Sequence changes in a nanobody and their predicted effect on binding to an HK97 gp10 family phage protein

Target, HK97 gp10 family phage protein from Sinirhodobacter populi (possibly one domain of it): MLTAVESDFYRRKSFDFLRENEEFVKLELTQAAQKLAEEAQLLIRVKDKRKKRKPPCVLVTRTSGSGWGPQVVWIRYSTKTFKFSNGDQKRLTQVIPRGQSLRYPNAIFKGYEPELRLELQKIEERAAAIRRDIRFWSEVFRTAKKADEQGIAR
Starting nanobody: QVQLQESGGGLVQPGGSLRLSCAASGRTFNTLLLSWFRQAPGKEREFVAVASRRSGLVFYADSVQGRFTVSRDDAKNTVYLQMNSLKPEDTAVYYCAIRGWDDNGSLYEYWGQGTQVTVSS

Residues are numbered sequentially along each chain shown, not by an antibody scheme. The site on the target centres on a helical stretch, Gln34 to Lys47, that mixes acidic residues (Glu38, Glu39), basic ones (Lys35, Arg45, Lys47) and apolar ones (Leu42, Val46). Beside it lie strand residues including Val58, Val60, Thr61, Arg62, Ile75, Tyr77 and Thr93, and loop residues Pro55, Thr63 and Ser64. The nanobody can reach such a surface with its three variable loops, CDR1, CDR2 and CDR3. Structures and binding effects alike are a prediction model's reasonable guesses; nothing here is measured. The starting nanobody has no reliably modelled pose, and it serves as the first parent sequence.

The first design carries the mutations V50Y, in CDR2, and D103F, in CDR3, and its computed binding goes down. Neither the parent sequence nor the design has a trustworthy pose, so contacts cannot explain the drop. The parent sequence stays in place.

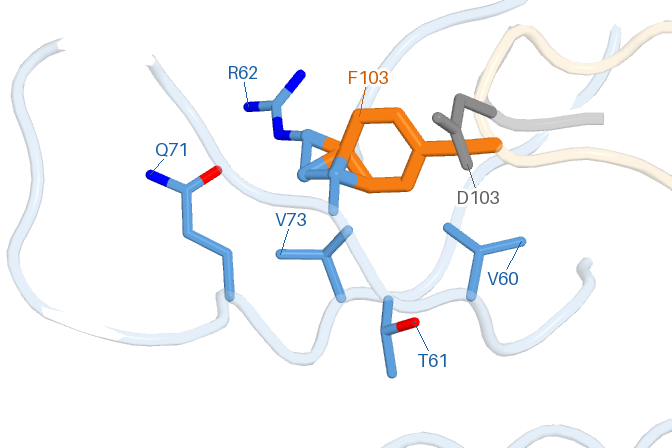
D103F, with the old side chain gray, the new one orange and target residues blue, including Val60, Thr61 and Arg62; the parent binder is laid onto the new pose. These views use one predicted model apiece and draw its polar contacts as dashes; the text counts only contacts that most of the models share.

The next design combines L34M, in CDR1, with G105Y, in CDR3, and is predicted to diminish binding. Tyrosine is far bulkier than glycine, but without a dependable pose before or after, no cause can be assigned. The parent sequence is again kept.

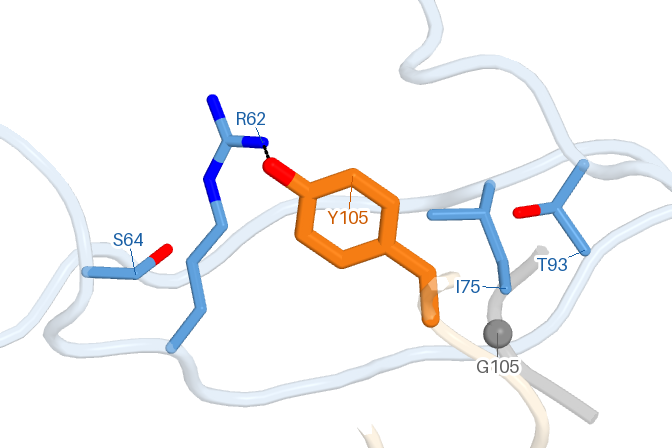
G105Y, with target residues Arg62, Ser64, Ile75 and Thr93, the parent binder laid onto the new pose.

D103E, a single mutation in CDR3, also lowers computed binding. It keeps the negative charge and lengthens the side chain, and the interface remains unresolved, so the contacts are silent on the reason. The parent sequence does not change.

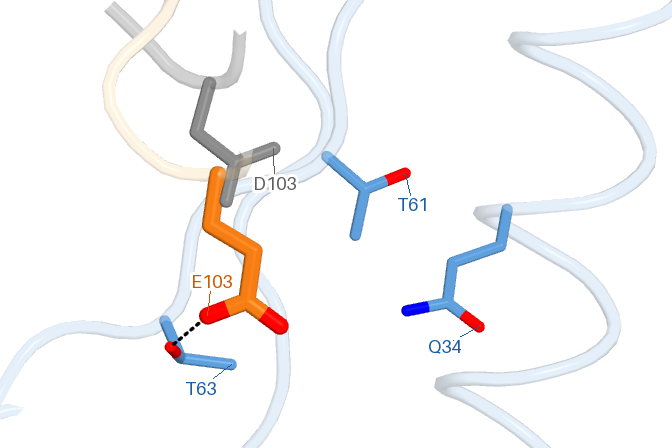
D103E, with target residues Gln34, Thr61 and Thr63, the parent binder laid onto the new pose.

With S52Y in CDR2 and L107W in CDR3, computed binding goes down once more. Two large aromatic side chains enter together, yet neither gains a confidently placed contact, and their effects cannot be separated. This design is set aside.

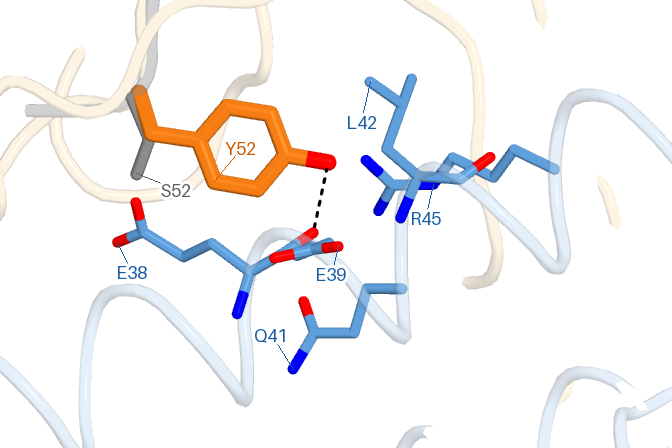
S52Y, with target residues Glu38, Glu39, Gln41, Leu42 and Arg45, the parent binder laid onto the new pose.

R99L and D103E, both in CDR3, come together in the following design, and the modelled interface improves greatly. Leu99 now rests against the target's Arg45, while Glu103 lies against Arg62 and hydrogen-bonds to Ser64 and to the backbone of Thr63. A plausible reason is charge: a positive side chain leaves the neighbourhood of Arg45, and a negative one meets Arg62. D103E alone does not help the starting nanobody, but R99L is never tried alone, so the gain belongs to the pair. This design becomes the parent sequence.

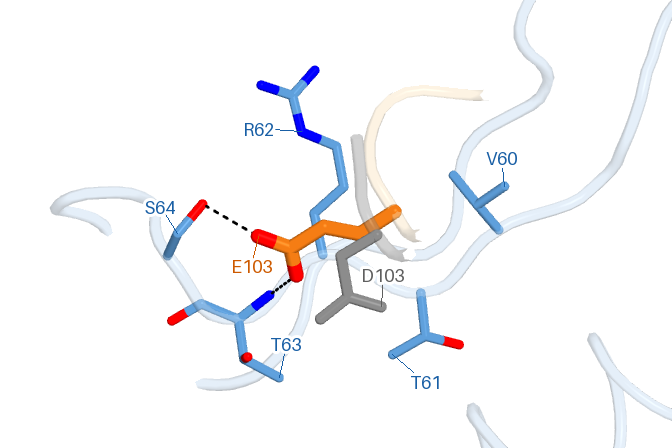
D103E, in the design that also carries R99L, with target residues Val60, Thr61, Arg62, Thr63 and Ser64, the parent binder laid onto the new pose.

W101D and G105M, also in CDR3, are predicted to diminish binding severely. In the parent sequence Trp101 covers Gln41, Arg45, Pro55 and Val58 and makes a backbone hydrogen bond to Gln41, while Gly105 makes one to Tyr77. No reliable contact remains at either position. Aspartate probably cannot replace the broad apolar surface of tryptophan, though the share of each mutation is unknown. The parent sequence stands.

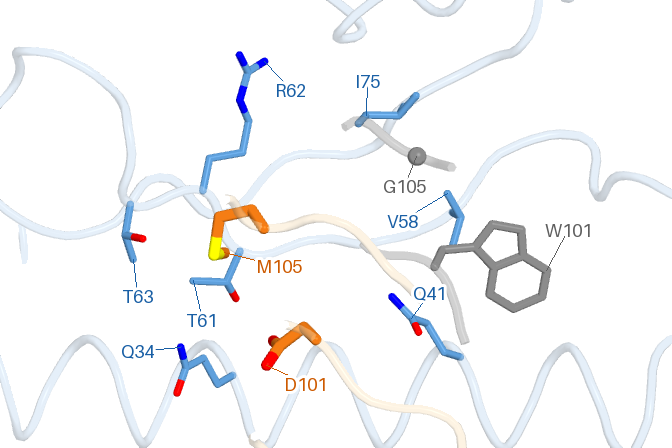
W101D and G105M, with target residues including Gln41, Val58, Arg62 and Ile75, the design laid onto the parent's pose.

S55I and F59S, both in CDR2, leave computed binding about level. Ser55 touches Lys35, and Ile55 reaches Glu39 as well; Phe59 packs against Leu42, Leu43 and Val46, whereas Ser59 has no lasting contact. The apolar contact lost at one position may be offset at the other, but the pair does not settle this. Neither mutation is carried forward.

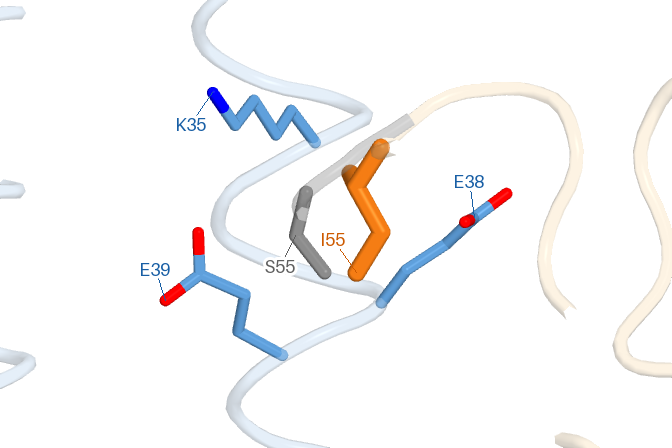
S55I, with target residues Lys35, Glu38 and Glu39.

For R54Q and L57F, again in CDR2, computed binding goes down. Arg54 lies along Gln34, Lys35 and Glu38, and Gln54 keeps only Lys35. Phe57 retains Glu39 and adds Leu42, and Trp101 gains a hydrogen bond to Tyr77. Losing a positive charge near Glu38 may outweigh these gains, but the two mutations are not tested apart. The parent sequence remains.

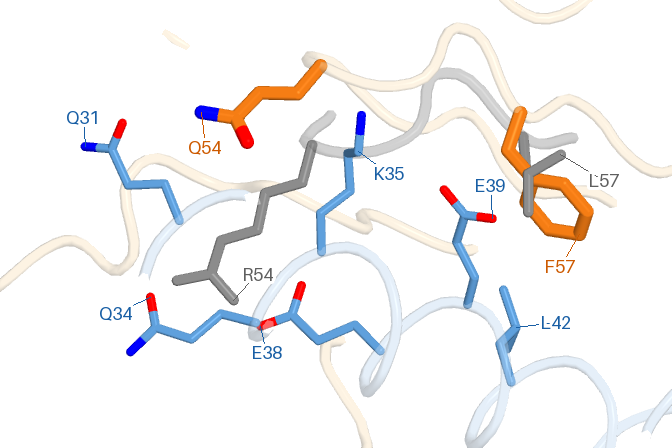
R54Q and L57F, with target residues including Gln34, Lys35, Glu38, Glu39 and Leu42.

E103F, alone in CDR3, makes the modelled interface deteriorate drastically. Glu103 had lain against Arg62 and hydrogen-bonded to Ser64 and the backbone of Thr63; Phe103 has no dependable contact. Phenylalanine has neither the charge to suit Arg62 nor a polar group for its neighbours, which likely explains much of the loss. Glu103 is retained.

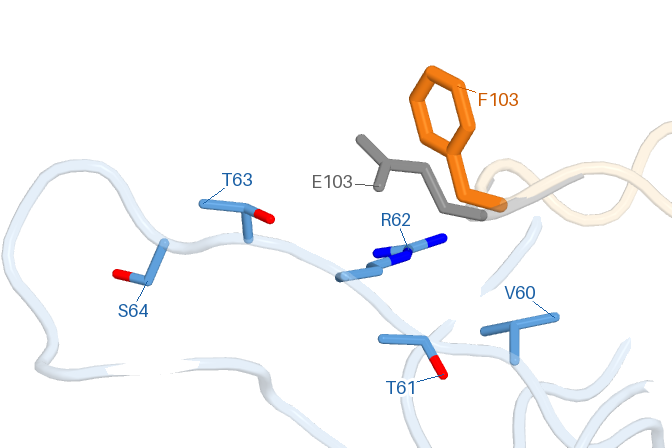
E103F, with target residues Val60, Thr61, Arg62, Thr63 and Ser64.

G105P, another single CDR3 mutation, sharply lowers computed binding. The backbone hydrogen bond from Gly105 to Tyr77 disappears, as do those of Glu103 to Thr63 and Ser64 and of Asn104 to Thr93, although Leu33 newly touches Gln41. Proline's rigid ring probably disturbs this stretch of the loop. Gly105 stays in the parent sequence.

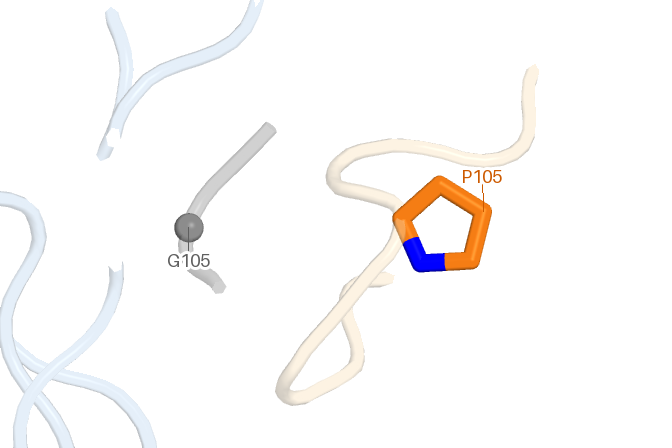
G105P, with the parent binder laid onto the new pose and no target residue close enough to be drawn.

S52A, in CDR2, is predicted to boost binding. Ser52 gives up its hydrogen bond to Glu38, and Ala52 simply rests against that residue. Around it, Arg53 and Ser55 gain backbone hydrogen bonds to Glu38, and Leu33 gains contact with Gln41. The small, apolar alanine may let the loop settle more closely, an inference from these new neighbouring contacts. S52A joins the parent sequence.

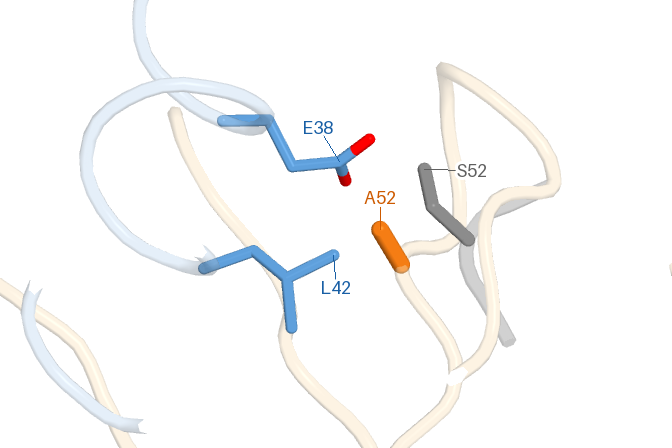
S52A, with target residues Glu38 and Leu42.

L57R in CDR2 and G105K in CDR3 together cause a steep fall in computed binding. Leu57 had packed on Glu39 and Leu42, and Gly105 had its backbone hydrogen bond to Tyr77; neither new residue is confidently placed. Long, charged side chains probably fit poorly where an apolar leucine and a glycine sat, but the blame cannot be divided. The parent sequence is unaltered.

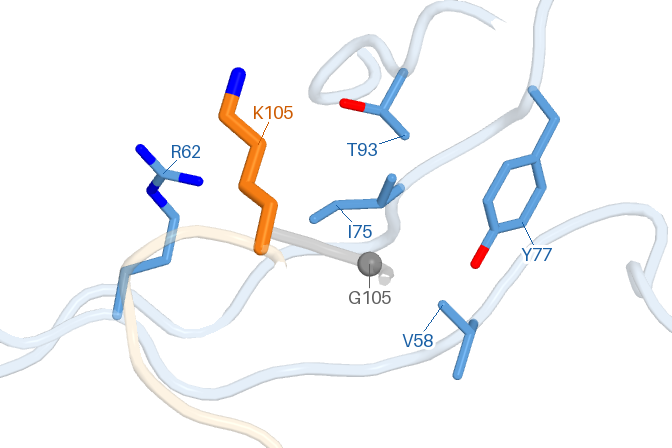
G105K, with target residues Val58, Arg62, Ile75, Tyr77 and Thr93, the design laid onto the parent's pose.

L32N, in CDR1, and R53K, in CDR2, are made together, and the modelled interface improves. Leu32 had only a marginal contact with Glu38; Asn32 makes a backbone hydrogen bond to it. Lys53 keeps the backbone hydrogen bond that Arg53 made there, as well as the positive charge. Nearby, Asn30 now hydrogen-bonds to Gln34 and Thr31 to Gln41. A polar residue may suit this charged edge of the helix better than leucine, though neither mutation is isolated. Both enter the parent sequence.

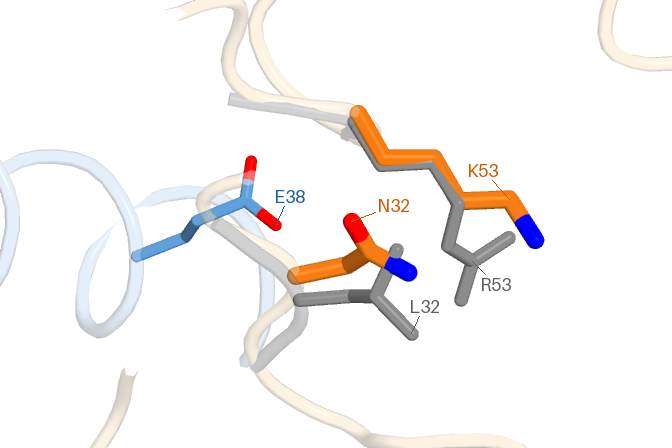
R53K and L32N, with target residue Glu38.

S55T, a small change in CDR2, is predicted to diminish binding markedly. Thr55 still touches Lys35, keeps the backbone hydrogen bond to Glu38 and even adds a side-chain one, but it leaves Glu39. In CDR1, Asn30 loses its hydrogen bond to Gln34, and Thr31 loses its contact with Gln41. These losses fit the direction of the result but hardly its size, and added bulk alone is a doubtful reason, since S55I came without a net loss alongside F59S. Ser55 is kept.

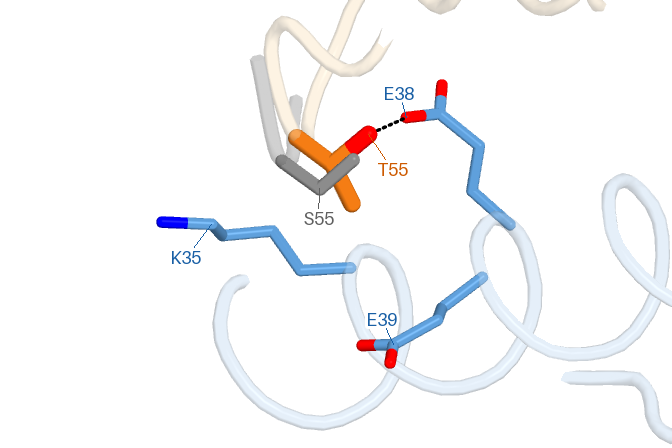
S55T, with target residues Lys35, Glu38 and Glu39.

L33I in CDR1 and D102N in CDR3 bring computed binding down. Leu33 spans Glu38, Gln41, Leu42 and Arg45, and Ile33 covers all but Arg45; Thr31 also loses its hydrogen bond to Gln41. Position 102 hardly meets Val60 in either form. The branched shape of isoleucine may reach less far, but the pair leaves this open. The parent sequence holds.

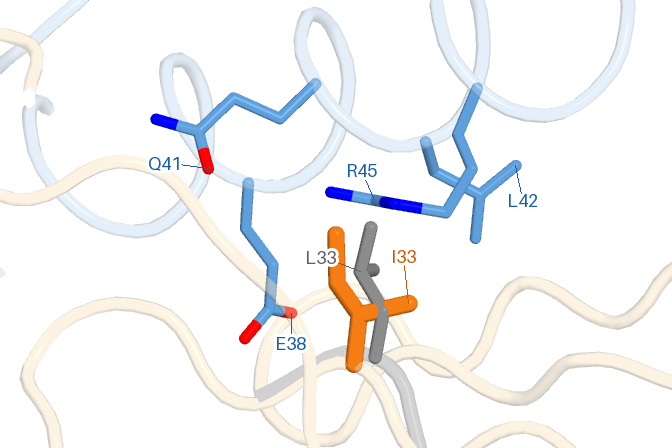
L33I, with target residues Glu38, Gln41, Leu42 and Arg45.

L33H, tried alone, makes the modelled interface deteriorate strongly. His33 keeps Glu38 and Leu42 but loses Gln41 and Arg45, and the hydrogen bonds of Asn30 to Gln34 and Thr31 to Gln41 vanish too. Histidine is more polar than leucine and probably suits this partly apolar patch less well. Leu33 remains.

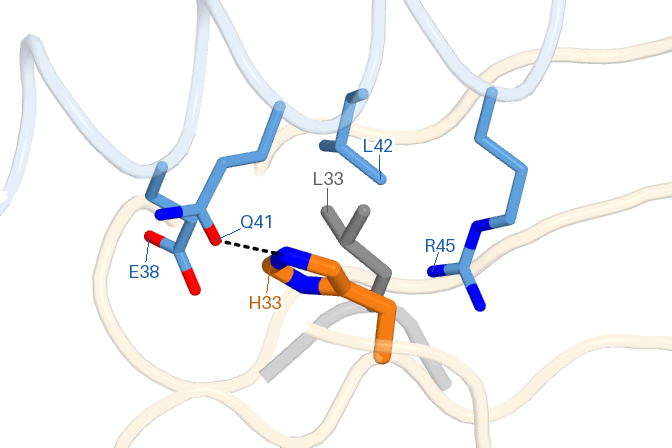
L33H, with target residues Glu38, Gln41, Leu42 and Arg45.

E109P, at the far end of CDR3, sends computed binding down heavily. Glu109 comes only marginally near Arg45, so lost contact at this position does not account for the scale of the fall. Proline's rigidity may disturb the loop as a whole, but that is conjecture. The parent sequence is retained.

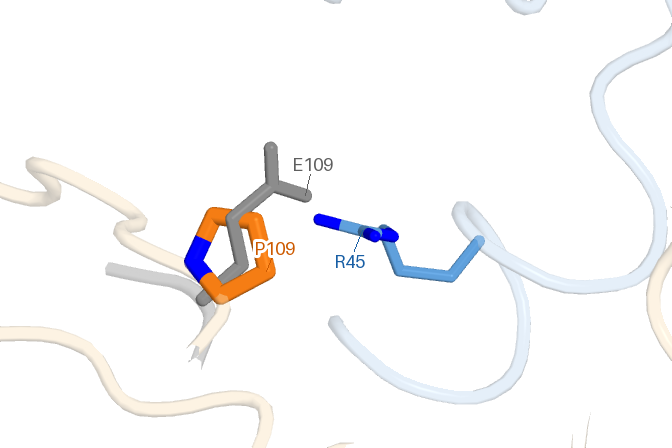
E109P, with target residue Arg45.

S55G in CDR2 and E109D in CDR3 are together predicted to diminish binding severely. Gly55 loses the contacts with Lys35 and Glu39 and the backbone hydrogen bond to Glu38, and Asp109 has no lasting contact. Arg54 gains a salt bridge with Glu38 and Asn30 a hydrogen bond to the backbone of Thr61, but Thr31, Leu33 and Leu57 each lose part of their packing. Glycine lacks a side chain to fill the site, a likely but unisolated factor. Neither mutation is adopted.

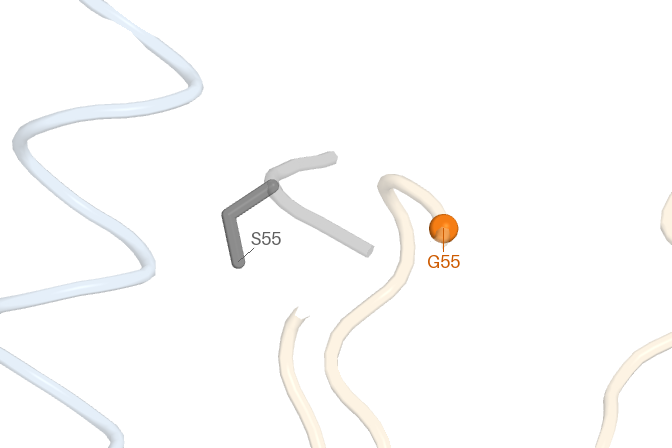
S55G, with the parent binder laid onto the new pose and no target residue close enough to be drawn.

The best design overall is therefore the one that added L32N and R53K to R99L, D103E and S52A. It is predicted to bind far better than the starting nanobody, and its interface is modelled with confidence.

Best nanobody: QVQLQESGGGLVQPGGSLRLSCAASGRTFNTNLLSWFRQAPGKEREFVAVAAKRSGLVFYADSVQGRFTVSRDDAKNTVYLQMNSLKPEDTAVYYCAILGWDENGSLYEYWGQGTQVTVSS

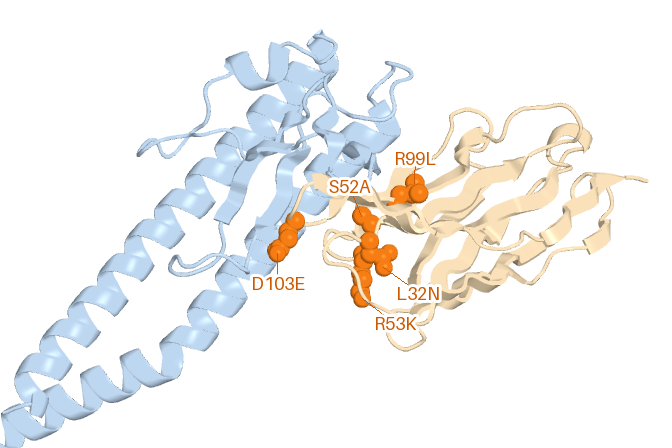
The whole complex, with the target pale blue, the binder pale orange and the side chains that differ from the starting nanobody as orange spheres.

Taken together, the predictions favor a binder that matches this target's alternating charged and apolar patches. In CDR3, they favor an acidic, hydrogen-bonding residue at 103 facing Arg62, Thr63 and Ser64, provided the rest of the loop is suitable, since Glu103 alone did not help the starting nanobody. They favor leucine at 99 beside Arg45, though only as part of a pair, and a broad aromatic at 101 over Gln41, Arg45, Pro55 and Val58, where the one replacement tried, aspartate, was also paired. Glycine at 105 looks best left alone: proline fails there by itself, and tyrosine, methionine and lysine all sit in weaker pairs. In CDR1, leucine at 33 is favored over histidine and probably over isoleucine, with polar residues at 30 to 32 near Gln34, Glu38 and Gln41. In CDR2, the predictions favor small residues at 52 and 55, alanine and serine respectively, although isoleucine at 55 was tolerated in one pair. They also lean towards a basic residue at 54 near Glu38 and an apolar one at 57 against Glu39 and Leu42, both judged only from paired mutations. What to avoid is a positive charge facing Arg45, an apolar side chain in place of Glu103, and proline at 105 or 109.